Mutational analysis of a minibinder against a bacterial MarR family transcriptional regulator

The target is a bacterial transcriptional regulator of the MarR family.

Target sequence: MSGATNPPWLTAEQQRIWRSCLAGVARIDSHLNLALAEFGLDLNEYEILVTLSESDDHSLRMSDLAQRVYQSRSRLTHTAKRMEEQGLLRRERANDDRRGVVASLTDEGMALLVEAAPTHVRSVRDILIDVATPDDLRALGRVMGAVLEVAD

Starting binder sequence: GREERRAYAEQLLDLARLAVRQLEEGKASEKFLEKAIIVHEEYVPELRAAGDEETLREIEEGLATLREILRRVRAAR

This is the structural model for those sequences.
Amino acid sequence: MSGATNPPWLTAEQQRIWRSCLAGVARIDSHLNLALAEFGLDLNEYEILVTLSESDDHSLRMSDLAQRVYQSRSRLTHTAKRMEEQGLLRRERANDDRRGVVASLTDEGMALLVEAAPTHVRSVRDILIDVATPDDLRALGRVMGAVLEVAD
Amino acid sequence: GREERRAYAEQLLDLARLAVRQLEEGKASEKFLEKAIIVHEEYVPELRAAGDEETLREIEEGLATLREILRRVRAAR
Repeated sequence: MSGATNPPWLTAEQQRIWRSCLAGVARIDSHLNLALAEFGLDLNEYEILVTLSESDDHSLRMSDLAQRVYQSRSRLTHTAKRMEEQGLLRRERANDDRRGVVASLTDEGMALLVEAAPTHVRSVRDILIDVATPDDLRALGRVMGAVLEVAD
Repeated sequence: GREERRAYAEQLLDLARLAVRQLEEGKASEKFLEKAIIVHEEYVPELRAAGDEETLREIEEGLATLREILRRVRAAR
């Protein structure tokens, strides 16, 4: 079917799966953000809190943080500034100019993370984990693992 | 599961340690203490239901510490 001059069109079944994947990702994102809103957080902010909490001294360079949360430096900077204004993290320029800016989790940020975590876990279970069989979840994990291995 | 239950308990214990550090630094916050107490209190029934007596004992010790600090903070007003 597919040749050098033909696009490798999806089959009807593959198209349905792809459309469901796009819609499912959007649905999951909306669901998780709705649950976090009661804590004044969105999913991106929650992931920043988690990532800092899991790091040595609850701190990371902004460049490393951006990589770990899959955001551009520009987008992360805007989010981090808002979080700093809320007292959830602080940003400090290292004395060594080559280190750049370091983001650190505050005590208040840690407390908010701890407060929100049970609700977030429940929302993840409600939208994905508990609506699938264990076999389907394992298959999803394999698919997403393969996606993560695709070269840029 | 059991690993997730323990991991969350460790986060609660960290809040208790932070409260002690705040007190030692003269920065104790009534708002922080109240939040830390609430999240400890809300977790106790889950630990009792799971029968996790060791973790429950640690959380209850943390809760007692938080309550004592809050009492001291309020008495100093």

All structures and mutational effects described here come from computation, and none has been measured in an experiment.

Step 1 mutates the binder from E to K at position 10 and from Q to M at position 22, and is predicted to be severely damaging. Both sites lie in helix 1, where E10 has no lasting contact with the target and Q22 forms a hydrogen bond to target D107. The variant cannot be placed reliably on the target. Methionine cannot donate that hydrogen bond, which may contribute, although the charge reversal is not tested separately.

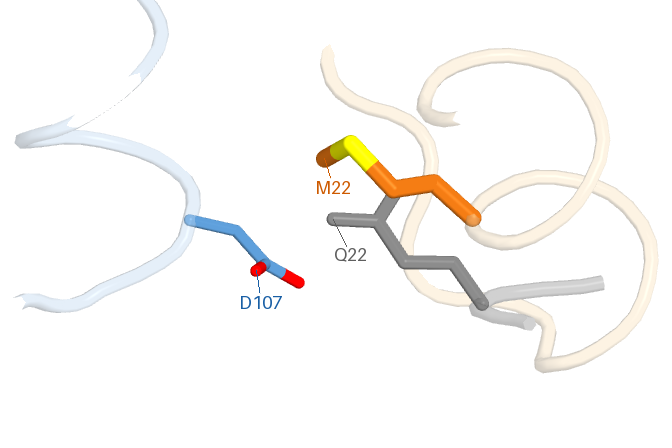
Q to M at position 22 beside target D107, with the old side chain in gray, the new one in orange and the target in blue. Only one of the repeated predictions is pictured each time, with dashes for its possible hydrogen bonds; some don't hold up in repeat predictions, and the text doesn't count them.

Step 2, I to R at position 38, is expected to enhance affinity over the starting design. I38, in helix 2, makes no consistent contact, whereas R38 forms a salt bridge with target E115. A long, positively charged side chain seems to reach a carboxylate that isoleucine cannot use. This variant becomes the best design so far.

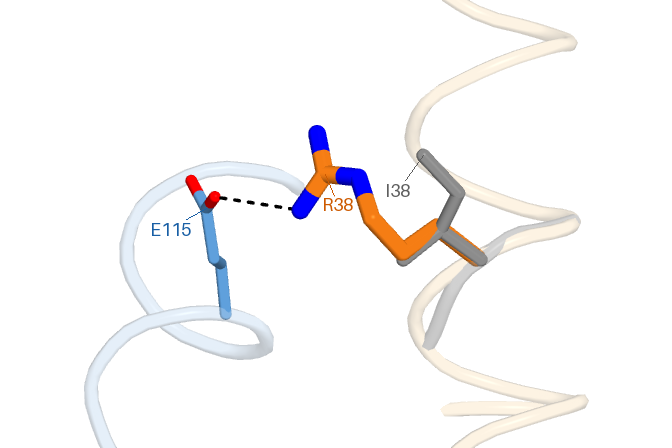
I to R at position 38, shown with target E115.

Step 3 combines L to Y at position 15 with K to R at position 35, and is expected to reduce affinity sharply. In the best design so far, L15 rests against target M110, A111 and V114, while K35 touches target A111 and pairs with target E115. No dependable binding mode emerges for the variant. Tyrosine may be too bulky and polar for the leucine's site, but the two effects cannot be separated here.

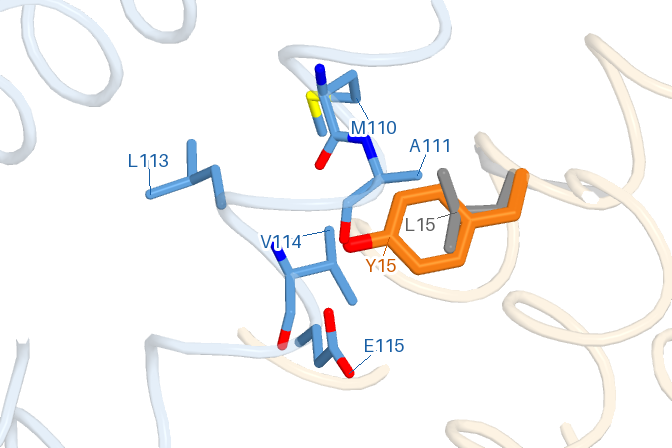
L to Y at position 15, overlaid on the earlier design's pose, with target M110, A111, L113, V114 and E115.

In step 4, Y to G at position 8 and Q to M at position 22 are together predicted to be highly damaging. Y8, in helix 1, ordinarily forms a hydrogen bond to the backbone of target V114 and lies against target V114, A117 and P118. The variant's position on the target is uncertain. Removing both the ring and the amide that bonds to target D107 plausibly loosens helix 1 at two distant points.

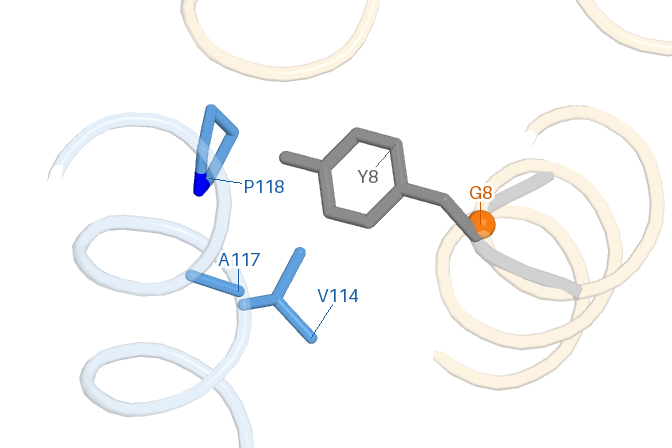
Y to G at position 8, superimposed on the earlier design's pose, with target V114, A117 and P118.

Step 5 introduces Y to I at position 8 and K to W at position 35, and a large reduction in affinity is expected. Modelling gives no trustworthy complex. Isoleucine lacks the hydroxyl that can bond to the backbone of target V114, and tryptophan lacks the charge to pair with target E115, so added hydrophobicity appears a poor substitute for these polar contacts.

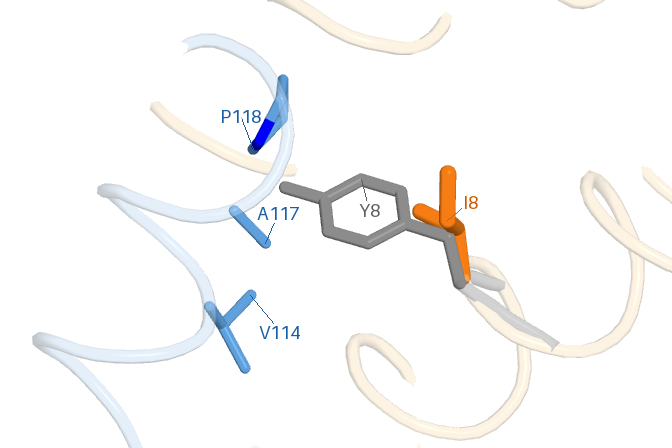
Y to I at position 8, placed in the earlier design's pose, with target V114, A117 and P118.

Step 6, Q to I at position 11 with V to S at position 39, is predicted to be strongly damaging. Beforehand, Q11 in helix 1 contacts target M110 and V114, and V39 in helix 2 contacts target V114 and E115. The variant has no well-defined placement. The small, polar serine may cover this surface poorly, or the branched isoleucine may fit badly.

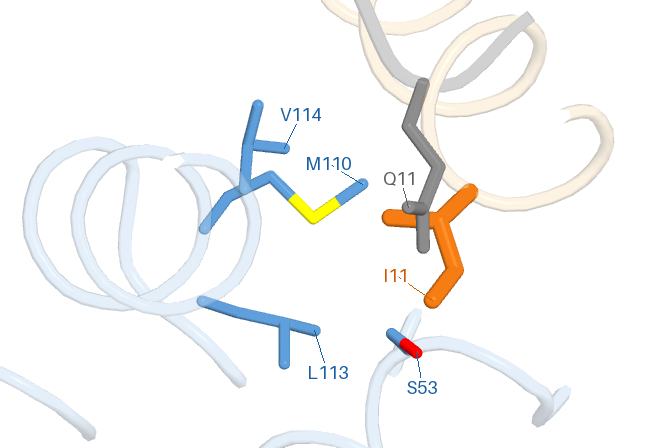
Q to I at position 11, shown with target S53, M110, L113 and V114.

Step 7 pairs Y to R at position 8 with R to A at position 38, and is expected to reduce affinity greatly. The mutations remove the aromatic ring beside target V114 and P118 and a charge that pairs with target E115, and the resulting complex is too uncertain to interpret. Either loss could be responsible.

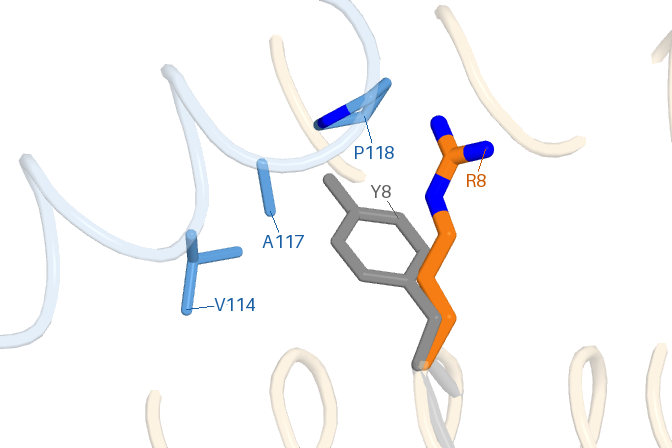
Y to R at position 8, overlaid on the earlier design's pose, with target V114, A117 and P118.

In step 8, Q to L at position 11 and K to R at position 35 are predicted to be tolerated, with essentially no net change. L11 keeps the contact with target V114 but not that with M110. R35 retains the lysine's contacts and adds a salt bridge to target E108 and packing against target L112. Binder S29 and F32 also engage target E108, while binder Y8, L12 and L18 lose contact with target A117, V114 and M110, respectively. These gains and losses may cancel, and the variant is not carried forward.

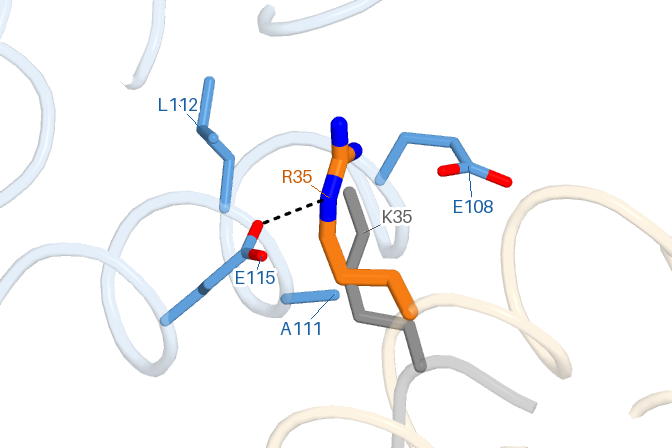
K to R at position 35, shown with target E108, A111, L112 and E115.

Step 9 combines L to A at position 18 with K to R at position 35, and is predicted to be advantageous. L18, in helix 1, lies against target D107 and M110, whereas A18 only grazes D107. R35 again bridges target E108 and E115 and reaches target L112, while Y8 loses target A117 and Q11 loses target M110. The broad guanidinium group plausibly suits the two glutamates, but the same arginine accompanies no net gain in step 8, so the benefit is assigned to the pair. Both mutations join R38 in the best design so far.

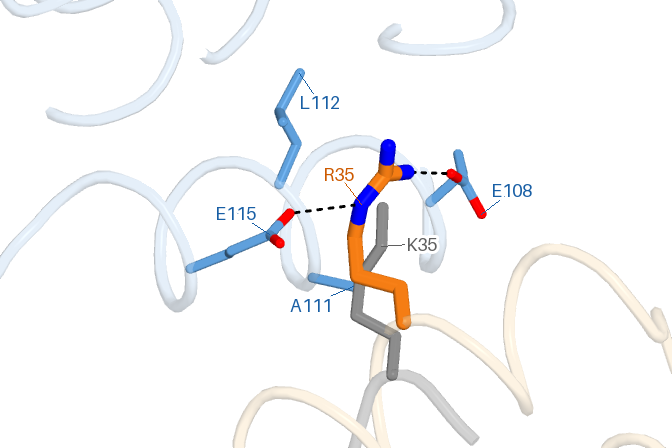
K to R at position 35 in the A18 variant, with target E108, A111, L112 and E115.

Step 10, R to N at position 38, is expected to reduce affinity. The salt bridge to target E115 gives way to a marginal contact, and Q11 regains target M110 without making up the difference. Together with step 2, this single mutation suggests that position 38 benefits from length and positive charge, which neither isoleucine nor asparagine supplies. R38 is retained.

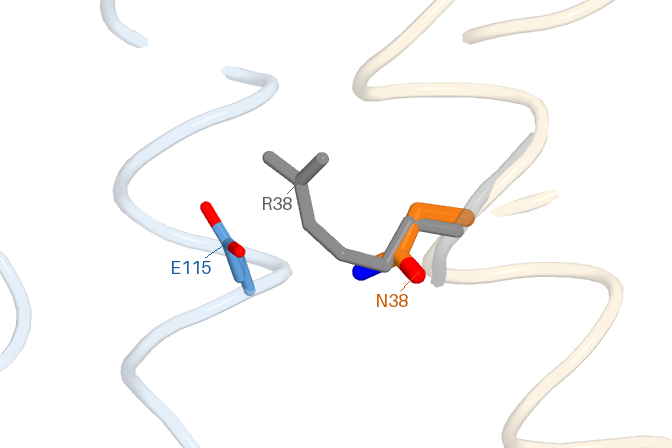
R to N at position 38, shown with target E115.

Step 11 introduces Q to I at position 22 and R to G at position 38, a combination predicted to be very damaging. I22 touches target D107 but cannot form the hydrogen bond, G38 has no persistent contact, and L15 loses target M110. The loss of polar partners for both target D107 and E115 is a likely cause, and glycine may also weaken helix 2.

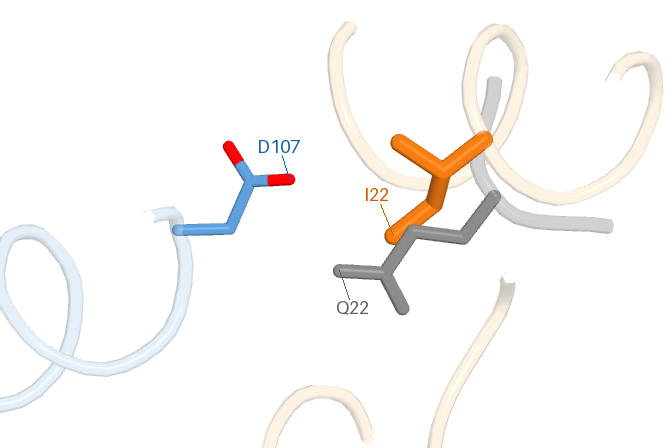
Q to I at position 22, shown with target D107.

In step 12, Q to L at position 11 and E to R at position 42 are expected to enhance affinity. L11 lies against target V114, as Q11 does. E42, in helix 2, has no regular partner on the target, whereas R42 joins R35 and R38 in pairing with target E115. Reversing a negative charge near this glutamate is a reasonable explanation, although leucine may also suit the nonpolar V114, and neither mutation is tested alone. Both are carried into the best design so far.

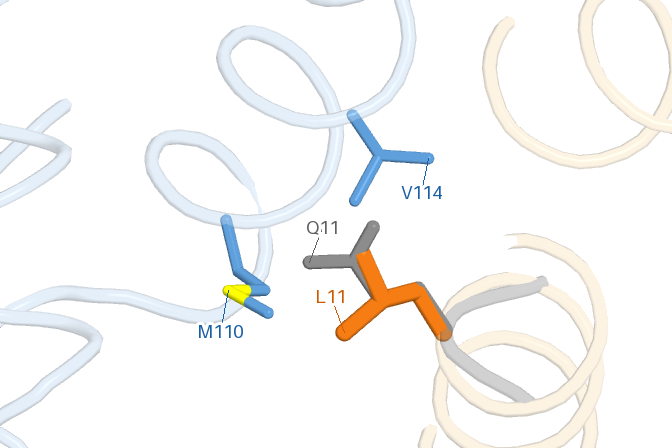
Q to L at position 11, shown with target M110 and V114.

Step 13, F to E at position 32, is predicted to be severely damaging. F32, in helix 2, sits against target D107 and A111, and the variant yields no credible bound arrangement. Glutamate probably both forfeits the packing of the ring and is repelled by target D107 and E108.

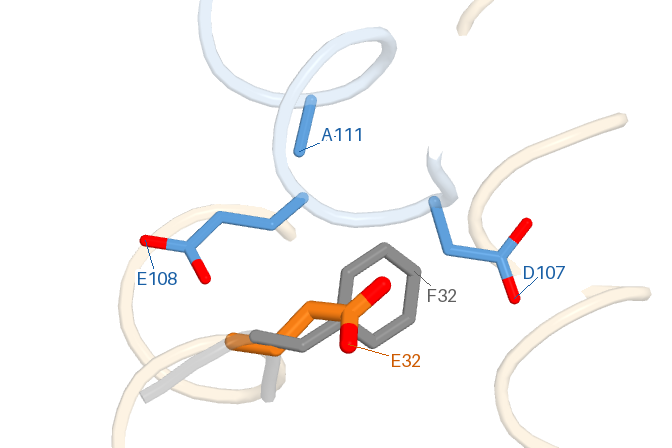
F to E at position 32, shown with target D107, E108 and A111.

Step 14 pairs L to F at position 12 with R to G at position 35, and affinity is expected to be much reduced. F12, in helix 1, meets target V114 more fully than L12 does, but G35 gives up every contact of the arginine, including the salt bridges to target E108 and E115. Binder K31 and F32 also lose target E108 and A111, respectively. New contacts from Y8, L11 and D14 to target A117, L113 and H58 apparently cannot offset the weaker attachment of helix 2.

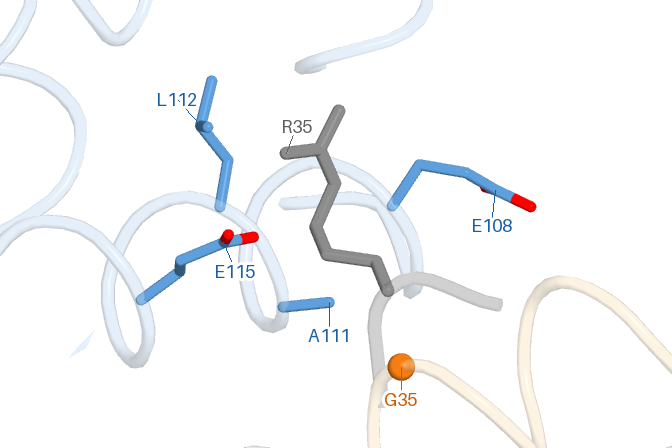
R to G at position 35, shown with target E108, A111, L112 and E115.

Step 15, F to V at position 32, is expected to reduce affinity substantially. V32 touches target E108 in place of D107 and A111. Although Q22 gains packing against target D107, the salt bridges from R21 to target D107 and from R35 to target E108 disappear. Taken with step 13, this suggests that nonpolar character alone is insufficient and that the large ring helps hold its neighbours in position.

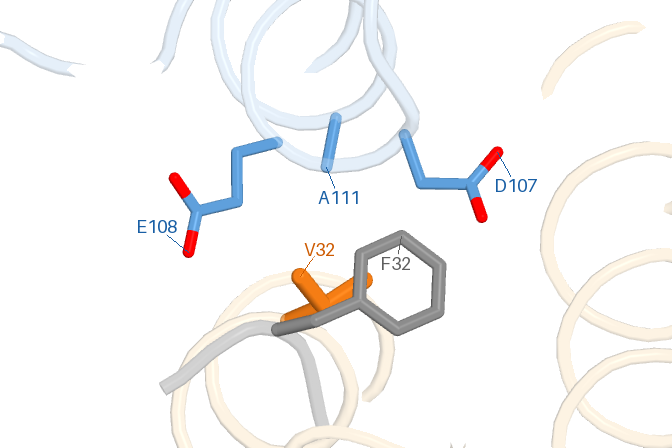
F to V at position 32, shown with target D107, E108 and A111.

In step 16, L to P at position 12 and R to G at position 38 are predicted to be highly damaging. The binder shifts on the target, and the salt bridge from position 38 to target E115 is lost. Y8 gives up its hydrogen bond and packing with target V114 and touches target V121, while K31 leaves target E108. P12 and V39 now rest on target V114, and D14 on target M110. Proline and glycine both disfavor helices, so distortion may compound the lost contacts.

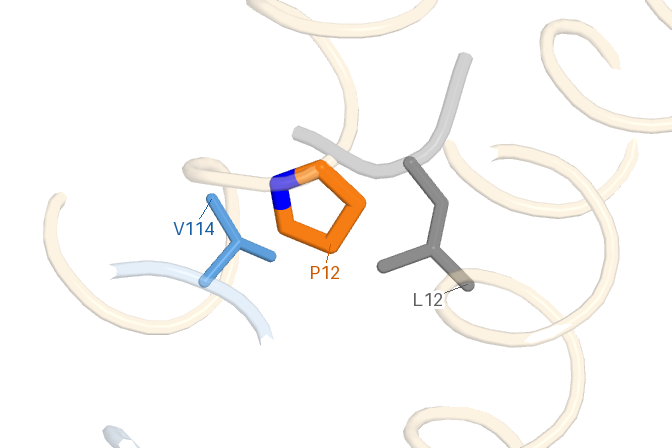
L to P at position 12, shown with target V114.

The best design overall is that of step 12, which has a confidently modelled interface and is expected to bind far better than the starting design. It carries Q to L at position 11, L to A at position 18, K to R at position 35, I to R at position 38 and E to R at position 42.

Final binder sequence: GREERRAYAELLLDLARAAVRQLEEGKASEKFLERAIRVHERYVPELRAAGDEETLREIEEGLATLREILRRVRAAR

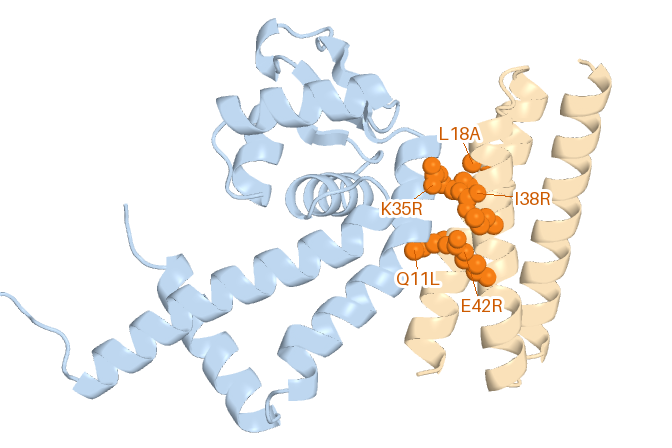
The whole final complex, with the target in pale blue, the binder in pale orange and the side chains that differ from the start as orange spheres.

The predictions favor a binder that covers the nonpolar patch of target M110, A111, V114 and P118 and supplies partners for the adjacent acidic D107, E108 and E115. On helix 1, the favored design uses tyrosine at position 8 for packing and a hydrogen bond to the target backbone, leucines at positions 11 and 15, and R21 and Q22 facing target D107. Alanine suffices at position 18. These preferences rest on modelled contacts and paired mutations, so they are tentative. On helix 2, single mutations support a large aromatic side chain at position 32 and arginine at position 38, while paired mutations are consistent with arginines at positions 35 and 42 and valine at position 39. The predictions disfavor an acidic or small residue at position 32 and a short, neutral one at position 38. They also count against combinations that remove the hydrogen bond donors at positions 8 or 22, enlarge position 15, or put glycine or proline into the contacting helices.